Antibody Fv mutants against an AlpA family phage regulatory protein

The target was an AlpA family phage regulatory protein from an unclassified Luteibacter, possibly a single domain of it: MAAANDDSMWNADAVAAFLGGVSRRHFLERIACKPGFPTPYQLSRKVKLWYPSEVKDWVKRNRINQAA

The starting Fv, with heavy (HC) and light (LC) chains each numbered sequentially, was: VH: QVQLVQSGAEVKKPGSSVKVSCKASGGNFDNLSISWVRQAPGQGLEWMGWIALMFSATNYAQKFQGRVIITADESSNTAYMELNSLKSEDTAVYYCAKVTVEPLGSRGSGQEFYLDIWGQGTMVTVSS VL: DIVLTQTPLSLPVSLGDQASISCRSSQSLLDSDGNSSLHWYLQKPGQSPKLLIYKVSNRYSGVPDRFSGSGSGTDFTLKISRVEAEDLGVYFCSQGGRDYQITFGAGTKLELK

Here is the predicted structure of the unmutated complex.
Amino acid sequence: MAAANDDSMWNADAVAAFLGGVSRRHFLERIACKPGFPTPYQLSRKVKLWYPSEVKDWVKRNRINQAA
Amino acid sequence: QVQLVQSGAEVKKPGSSVKVSCKASGGNFDNLSISWVRQAPGQGLEWMGWIALMFSATNYAQKFQGRVIITADESSNTAYMELNSLKSEDTAVYYCAKVTVEPLGSRGSGQEFYLDIWGQGTMVTVSS
Amino acid sequence: DIVLTQTPLSLPVSLGDQASISCRSSQSLLDSDGNSSLHWYLQKPGQSPKLLIYKVSNRYSGVPDRFSGSGSGTDFTLKISRVEAEDLGVYFCSQGGRDYQITFGAGTKLELK
Repeated sequence: MAAANDDSMWNADAVAAFLGGVSRRHFLERIACKPGFPTPYQLSRKVKLWYPSEVKDWVKRNRINQAA
Repeated sequence: QVQLVQSGAEVKKPGSSVKVSCKASGGNFDNLSISWVRQAPGQGLEWMGWIALMFSATNYAQKFQGRVIITADESSNTAYMELNSLKSEDTAVYYCAKVTVEPLGSRGSGQEFYLDIWGQGTMVTVSS
Repeated sequence: DIVLTQTPLSLPVSLGDQASISCRSSQSLLDSDGNSSLHWYLQKPGQSPKLLIYKVSNRYSGVPDRFSGSGSGTDFTLKISRVEAEDLGVYFCSQGGRDYQITFGAGTKLELK
């Protein structure tokens, strides 16, 4: 499924912000290693990027409360 | 409409603890974060800390580090703030507020935070 | 530690006046893109605070266009073009940036003369 209206990839700070404002370090050390978390696309030694749709899908699969 | 509903007023003795709850409802919450802010009578706003509920990831104001414990129950979209070793100067209204988090700029690193939806407040009175 | 200093602390007005409130930060709030992480809240008497302006100049949903924000770096201003009775209360500036801390100014009380 293609991501609508959000084709730009996210760096670690943008992913951390989406995850509720966790620190970049907390995201990279504690969350990015969780089962099924999307593997980053590493464009250079220092640049890791994630597709927003993949991160959003991971959150939907892993949250406990899915109803409003 | 997203709403934050807090637990009722409390009267406490010095040296005791208080735990205030804040339940979010009325929206779809993929990654809810809740901040706590207090206001002593006739005074300004004082930020205490926030929690990202899905991960129980907390960030505390330096002044309250070691005295405040912020926890959450993701399944009920509820955050809790516990303040220990209460003194009379802890008498205040305690607010919860939903945190909106955005990445800084297109080139920058870091995040920015503001509080878009606030609870009704919980009066905590500390008196002997 | 970022300190926000609001002036004035009390601002008496007549209805229909223009009002202007200043907020100064002890450190620059500029990011690498030239944006600043400065927000404004209004607390009406007996109510919880409410978000008024975010990221310097963006009015939150439902906020009338008589409210405007401006500034950059260390100096910020909130203006009300024509004060109405429902505008009375305490205005707080706030920052929340990459240090993962949120701070507030001391507040400016907008009140009738």

All structures and binding outcomes here were predicted by computer, and none was measured experimentally.

The first mutant was HC Asp30Tyr/LC Arg98His. HC Asp30, in CDR-H1, formed a salt bridge with target Arg63, while LC Arg98, in CDR-L3, had no steady contact. The result was a predicted loss. HC Tyr30 lay against target Lys60, LC His98 made no lasting contact, and framework HC Glu74 lost its hydrogen bond to the target Ile64 backbone. A neutral ring probably could not replace the charge pair.

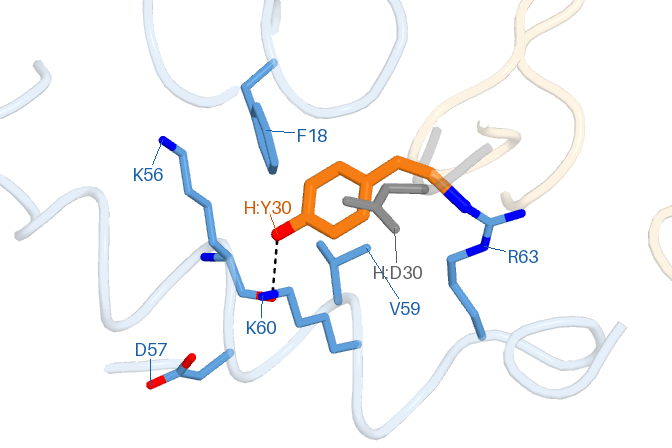
HC Asp30Tyr near target Lys60 and Arg63, with the old side chain gray, the new one orange and target residues blue. Throughout, dashed lines are the polar contacts of just the one model drawn; only those that persist from model to model count as bonds in the text.

In HC Ala57Leu/Val101Ser, the CDR-H2 alanine had touched target Val22 and His26, and the CDR-H3 valine target Ala17 and Gly21. This mutant scored above the starting design and became the parent sequence. HC Leu57 kept the alanine's partners and also reached target Arg30, while HC Ser101 touched only target Ala17. Some contacts elsewhere lapsed. The longer leucine may have covered its patch better, though the two mutations were not tested separately.

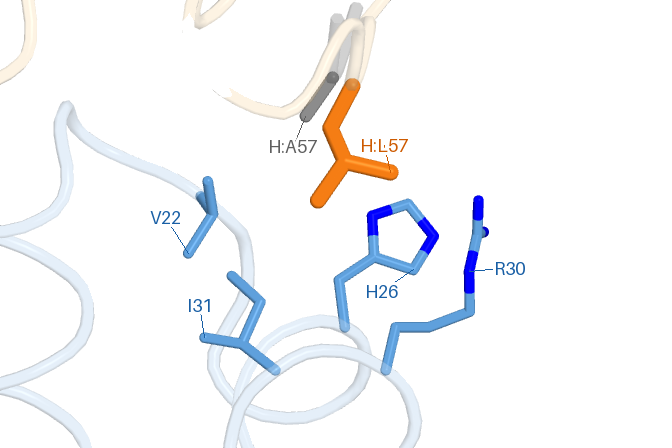
HC Ala57Leu beside target Val22, His26 and Arg30.

HC Asp30Tyr/LC Arg98His was then applied to the new parent, again replacing the partner of target Arg63 and an arginine without steady contacts. It was computed to be strongly unfavorable. No reliable binding pose emerged, consistent with a need for the salt bridge.

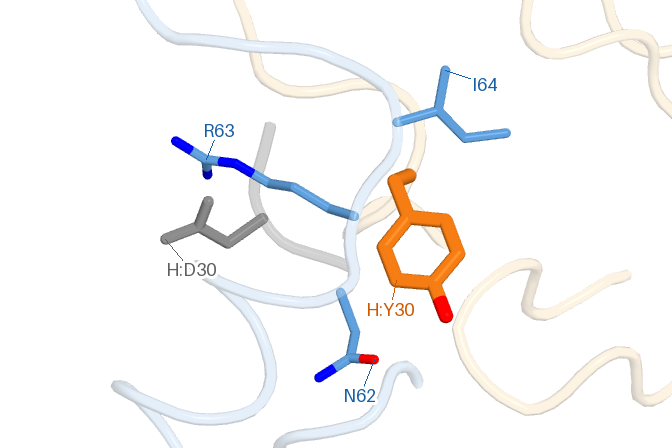
HC Asp30Tyr overlaid on the parent's pose, near target Asn62, Arg63 and Ile64.

HC Leu57Phe/LC Tyr100Leu changed the leucine on target Val22, His26 and Arg30, and a CDR-L3 tyrosine that touched target Ser23 and hydrogen-bonded to the Arg24 backbone. It scored about level with the parent sequence, which was kept. HC Phe57 exchanged target Arg30 for Gly21 and Ser23, and LC Leu100 retained only target Ser23. Either both mutations were tolerated or their effects cancelled.

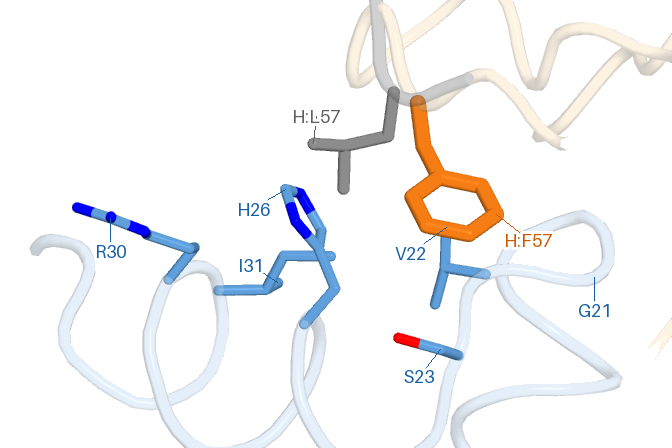
HC Leu57Phe among target Gly21, Val22, Ser23 and His26.

HC Ser33Ala/Ser101Tyr replaced a CDR-H1 serine that touched target Gly20 and hydrogen-bonded to its backbone, along with the serine on target Ala17. A large predicted loss followed, and the complex could not be modelled with confidence. Alanine has no hydroxyl to offer, and tyrosine may have been too bulky so near the target's main chain.

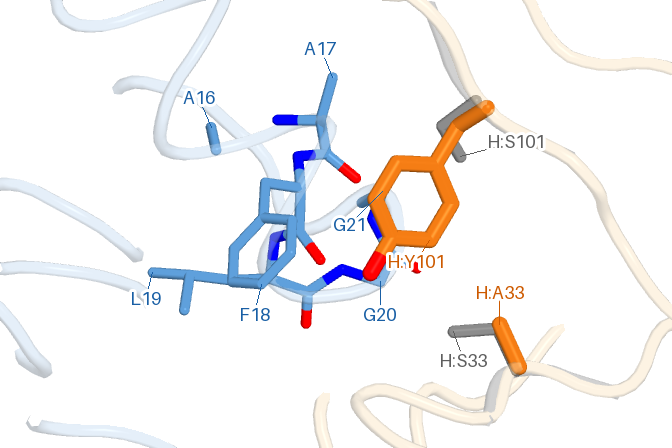
HC Ser33Ala/Ser101Tyr overlaid on the parent's pose, near target Ala17, Gly20 and Gly21.

Both sites in HC Gly108Lys/Phe113Leu were in CDR-H3, where the glycine grazed target Asn11 and Asp13 and the phenylalanine rested on target Gly21. The mutant was far inferior by the score. HC Lys108 only brushed target Asp13, with no salt bridge, and HC Leu113 lost touch with the target. HC Trp50 lost a hydrogen bond to the target Gly21 backbone. A flat ring probably covered that glycine better than leucine did.

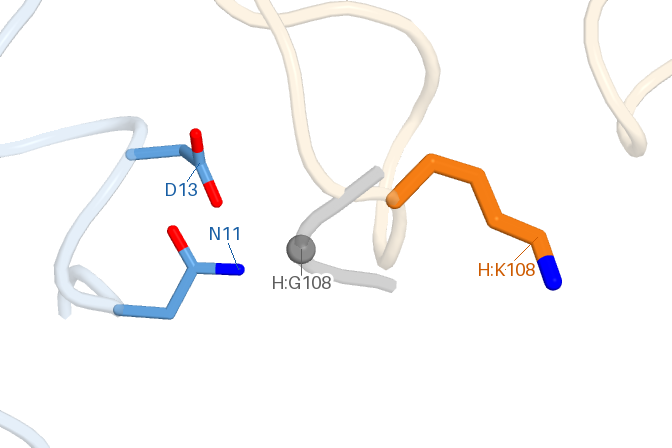
HC Gly108Lys near target Asn11 and Asp13.

HC Asn31Asp/Gly110Asp came next. The CDR-H1 asparagine hydrogen-bonded to the target Phe18 backbone and touched Leu19 and Val59, and the backbone of the CDR-H3 glycine bonded to target Asp13. The pair scored far below the parent sequence and gave no dependable pose. One new carboxylate would have faced a hydrophobic patch and the other an acid, and either could have been costly.

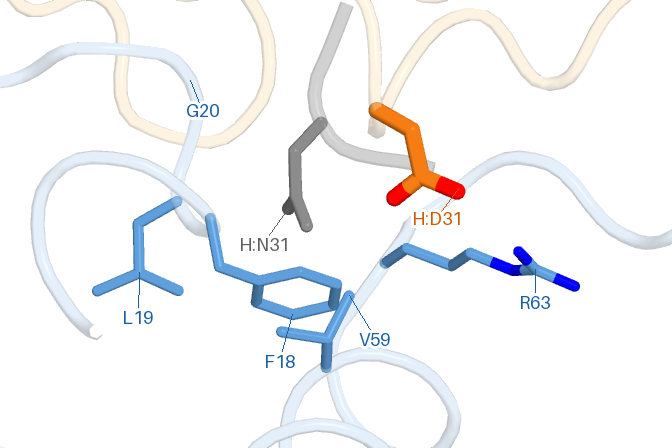
HC Asn31Asp overlaid on the parent's pose, near target Phe18, Leu19 and Val59.

HC Glu112Tyr/LC Tyr100Leu combined a CDR-H3 glutamate that had no steady contact with the tyrosine at target Ser23 and Arg24. It was computed to be very unfavorable. HC Tyr112 found no partner, and LC Leu100 again kept target Ser23 without the hydrogen bond. Since that leucine had also appeared in a neutral mutant, the contacts did not explain so large a drop.

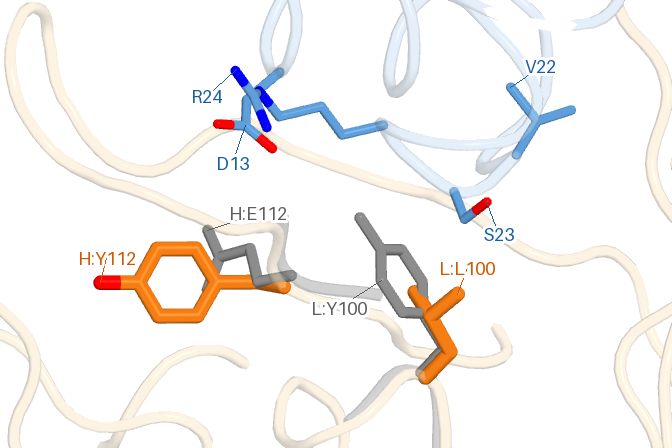
HC Glu112Tyr/LC Tyr100Leu near target Asp13, Ser23 and Arg24.

With HC Asp30Leu/LC Tyr100Lys, the residues replaced were the aspartate paired with target Arg63 and the same LC tyrosine. The predicted loss was large, and the model found no convincing pose. Leucine could not form the salt bridge, and lysine may have been repelled by target Arg24.

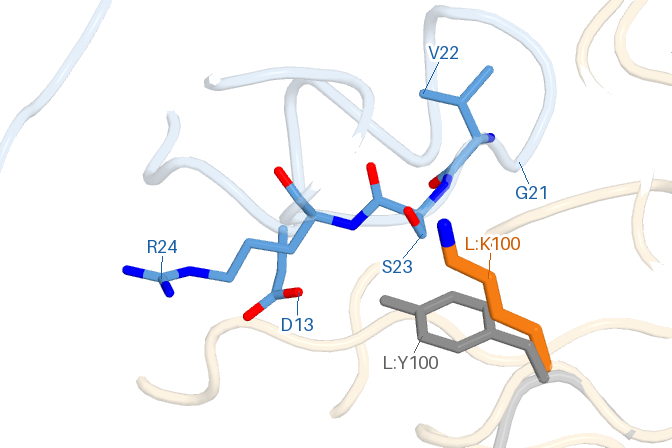
LC Tyr100Lys overlaid on the parent's pose, near target Ser23 and Arg24.

HC Asn31Ser/Ala52Val altered the asparagine at target Phe18, Leu19 and Val59, and a CDR-H2 alanine that only skimmed target Leu19, Gly20 and Val22. The mutant was superior by the score and was carried forward as the parent sequence. HC Ser31 touched target Leu19 and hydrogen-bonded to its backbone, while HC Val52 packed against target Gly20 and Val22. HC Asp30 also gained target Phe18 and HC Phe55 gained target Val22, although HC Trp50 lost its bond to target Gly21. Valine plausibly filled a gap while serine allowed a close approach, but neither mutation was isolated.

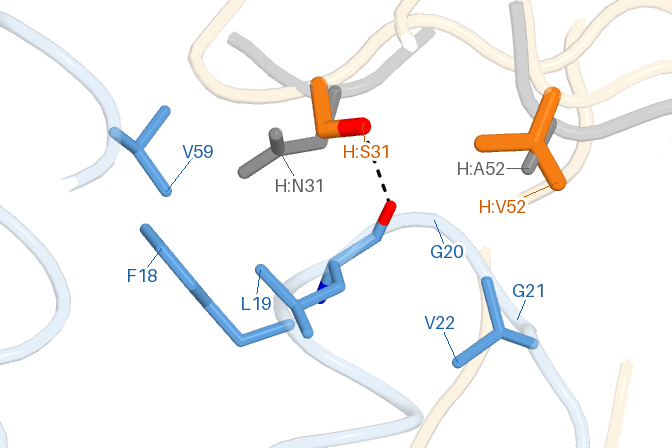
HC Asn31Ser/Ala52Val around target Leu19, Gly20 and Val22.

In HC Phe29Leu/Gln111Arg, the backbone of the CDR-H1 phenylalanine had bonded to target Arg63. The CDR-H3 glutamine had lain on target Ala16 and Ala17 and hydrogen-bonded to the Val22 backbone. This mutant scored well below its parent, with no trustworthy pose. Arginine may have been too long for the glutamine's site, and the leucine may have shifted CDR-H1.

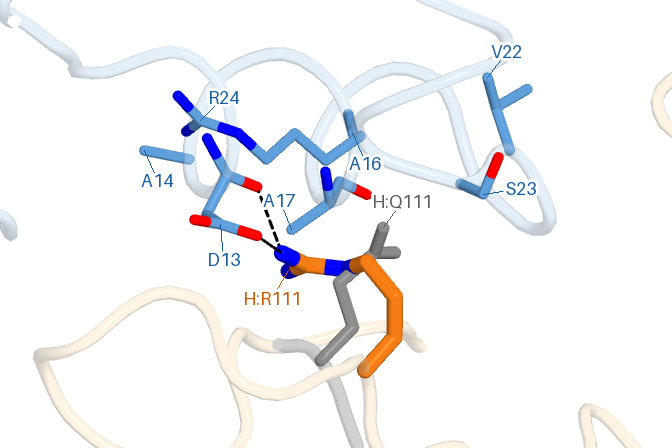
HC Gln111Arg near target Ala16, Ala17 and Val22.

HC Ser101Glu/Phe113Leu changed two neighbors of target Gly21. The serine by now hydrogen-bonded to its backbone while touching target Ala17, and the phenylalanine packed against it. The combination was computed to be highly unfavorable, and its placement was uncertain. Crowding a charge against the main chain and removing the ring were both plausible causes.

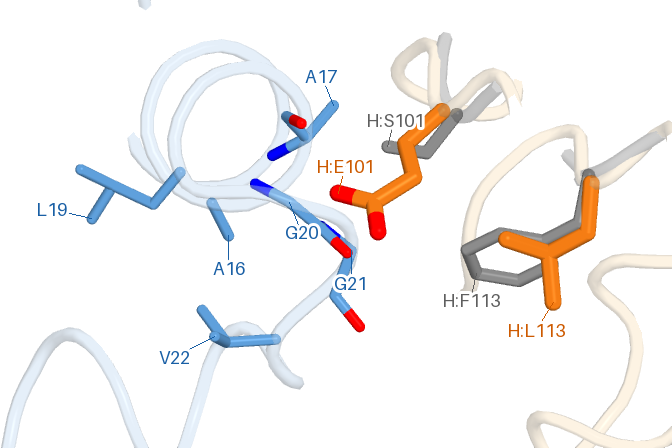
HC Ser101Glu/Phe113Leu overlaid on the parent's pose, near target Ala17 and Gly21.

HC Phe29Leu/Gly110Glu involved residues whose backbones bonded to target Arg63 and Asp13, respectively. It brought a large predicted loss. Both bonds gave way to glancing contacts, the HC Ser31 bond moved from target Leu19 to Phe18, and HC Glu74 lost its bond to target Ile64. The loops had apparently shifted, perhaps partly through repulsion between the new glutamate and target Asp13.

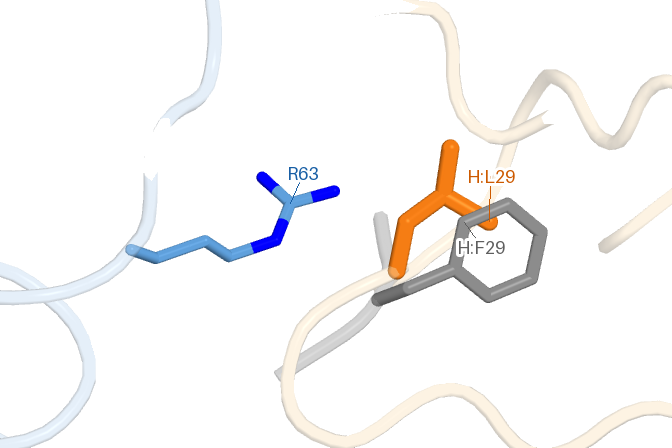
HC Phe29Leu beside target Arg63.

HC Ser101Leu/Gln111His replaced the residues that shared target Ala17 and bonded to the backbones of target Gly21 and Val22. By the score it was greatly inferior, and no pose was predicted reliably. Leucine lacks the serine's hydroxyl, and a rigid histidine ring may not have reproduced the glutamine's bond.

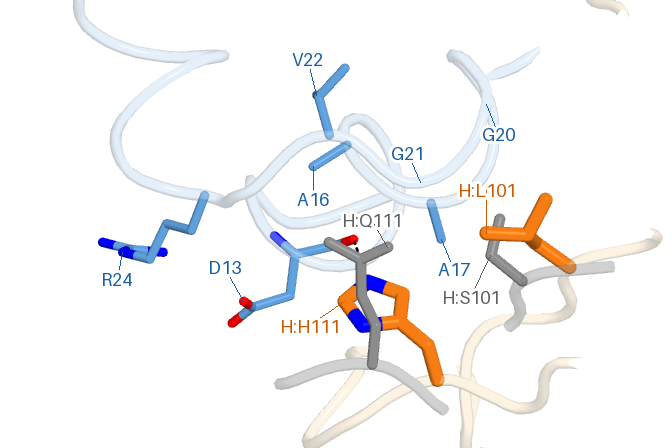
HC Ser101Leu/Gln111His near target Ala17, Gly21 and Val22.

HC Asp30Val/Gln111Trp took out the aspartate at target Phe18 and Arg63 and the glutamine at target Ala16, Ala17 and Val22. It scored far below the parent sequence. The binding mode was unresolved, but valine could not have paired with the arginine, and tryptophan was probably too large.

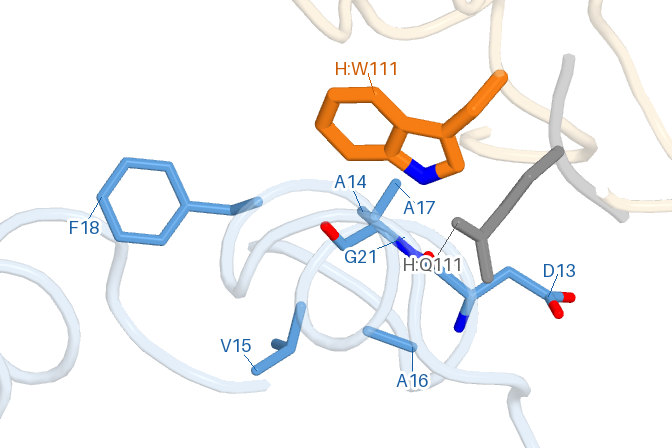
HC Gln111Trp near target Asp13, Ala16 and Ala17.

HC Phe29Leu/Phe113Leu exchanged the phenylalanines at target Arg63 and Gly21. This was computed to be unfavorable, though less so than the earlier mutants carrying either mutation. HC Leu29 barely reached target Arg63, and HC Leu113 had no stable contact. HC Ser31 and Glu74 changed just as in HC Phe29Leu/Gly110Glu, suggesting that the ring at HC 29 helped position its loop.

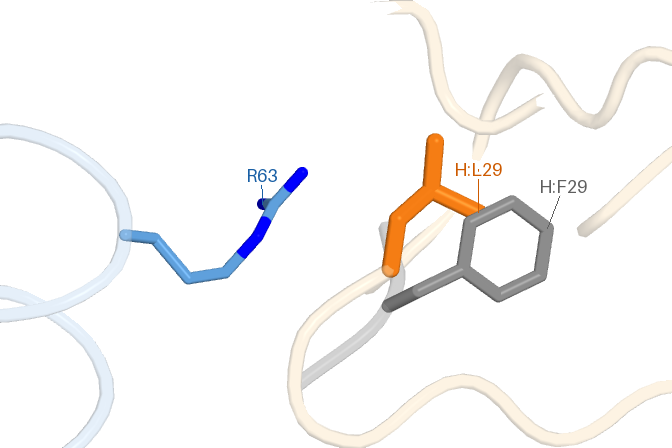
HC Phe29Leu next to target Arg63.

In HC Ser33Tyr/Gln111Leu, the original residues hydrogen-bonded to the backbones of target Gly20 and Val22, with the glutamine also covering target Ala16 and Ala17. The predicted loss was severe, leaving no credible pose. Tyrosine probably did not fit the serine's space, and leucine had no polar side chain to bond with.

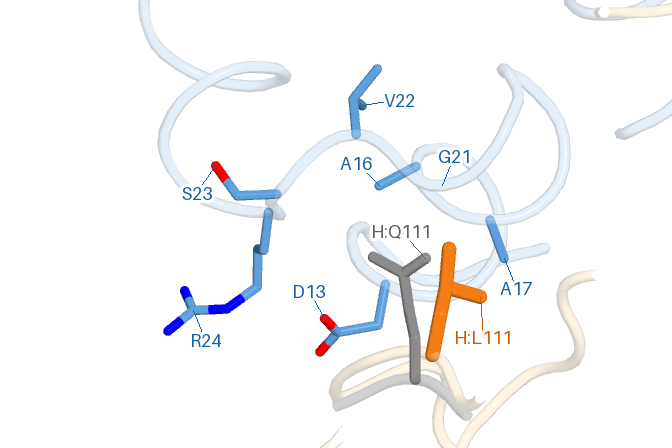
HC Gln111Leu overlaid on the parent's pose, near target Ala16, Ala17 and Val22.

HC Gln111Asp/LC Tyr100Val changed the same glutamine and the tyrosine, which in this parent touched only target Ser23. The mutant was much inferior by the score and could not be placed confidently. Aspartate is shorter than glutamine, lacks its hydrogen-bond donor and would have been near target Asp13, although the valine may also have contributed.

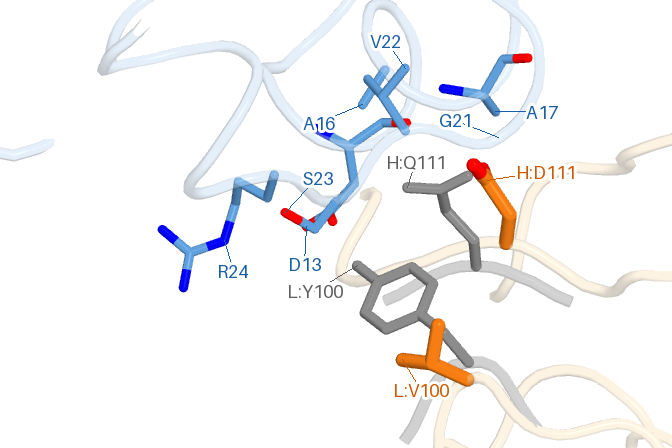
HC Gln111Asp/LC Tyr100Val overlaid on the parent's pose, near target Asp13, Val22 and Ser23.

The best design overall was HC Asn31Ser/Ala52Val/Ala57Leu/Val101Ser. It scored far above the starting design, and its interface was predicted with moderate confidence: VH: QVQLVQSGAEVKKPGSSVKVSCKASGGNFDSLSISWVRQAPGQGLEWMGWIVLMFSLTNYAQKFQGRVIITADESSNTAYMELNSLKSEDTAVYYCAKVTSEPLGSRGSGQEFYLDIWGQGTMVTVSS VL: DIVLTQTPLSLPVSLGDQASISCRSSQSLLDSDGNSSLHWYLQKPGQSPKLLIYKVSNRYSGVPDRFSGSGSGTDFTLKISRVEAEDLGVYFCSQGGRDYQITFGAGTKLELK

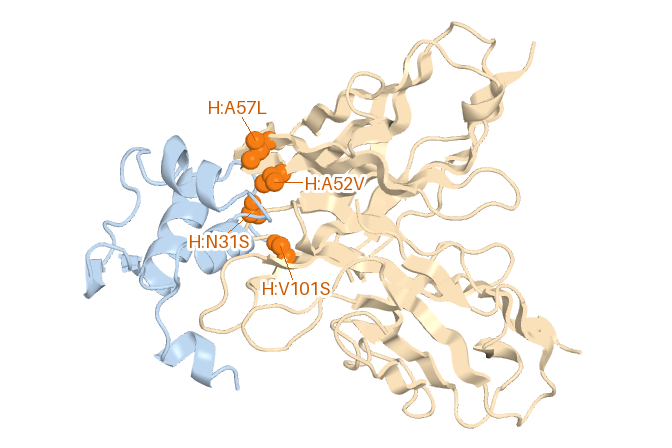
The final complex, with the target pale blue, the binder pale orange and side chains that differ from the start as orange spheres.

The predictions favored a binder that fitted closely around target Leu19 to Val22 and hydrogen-bonded to the backbone there, using small serines at HC 31, 33 and 101 and glutamine at HC 111. Hydrophobic side chains in CDR-H2 supplied packing: HC Val52 on target Gly20 and Val22, and HC Leu57, for which phenylalanine seemed tolerable, on target Val22 and His26. HC Met54 and Phe55, which were never varied, covered the patch around target Trp58.

At the edges, the favored designs kept HC Asp30 opposite target Arg63, HC Gly110 beside target Asp13, aromatic rings at HC 29 and 113, and LC Tyr100 on target Ser23. Predicted losses accompanied removal of the salt bridge, bulky residues at HC 33 or 101, acids at HC 110, and every replacement tried for HC Gln111. Because all mutations were made in pairs, these preferences for individual positions remained inferences.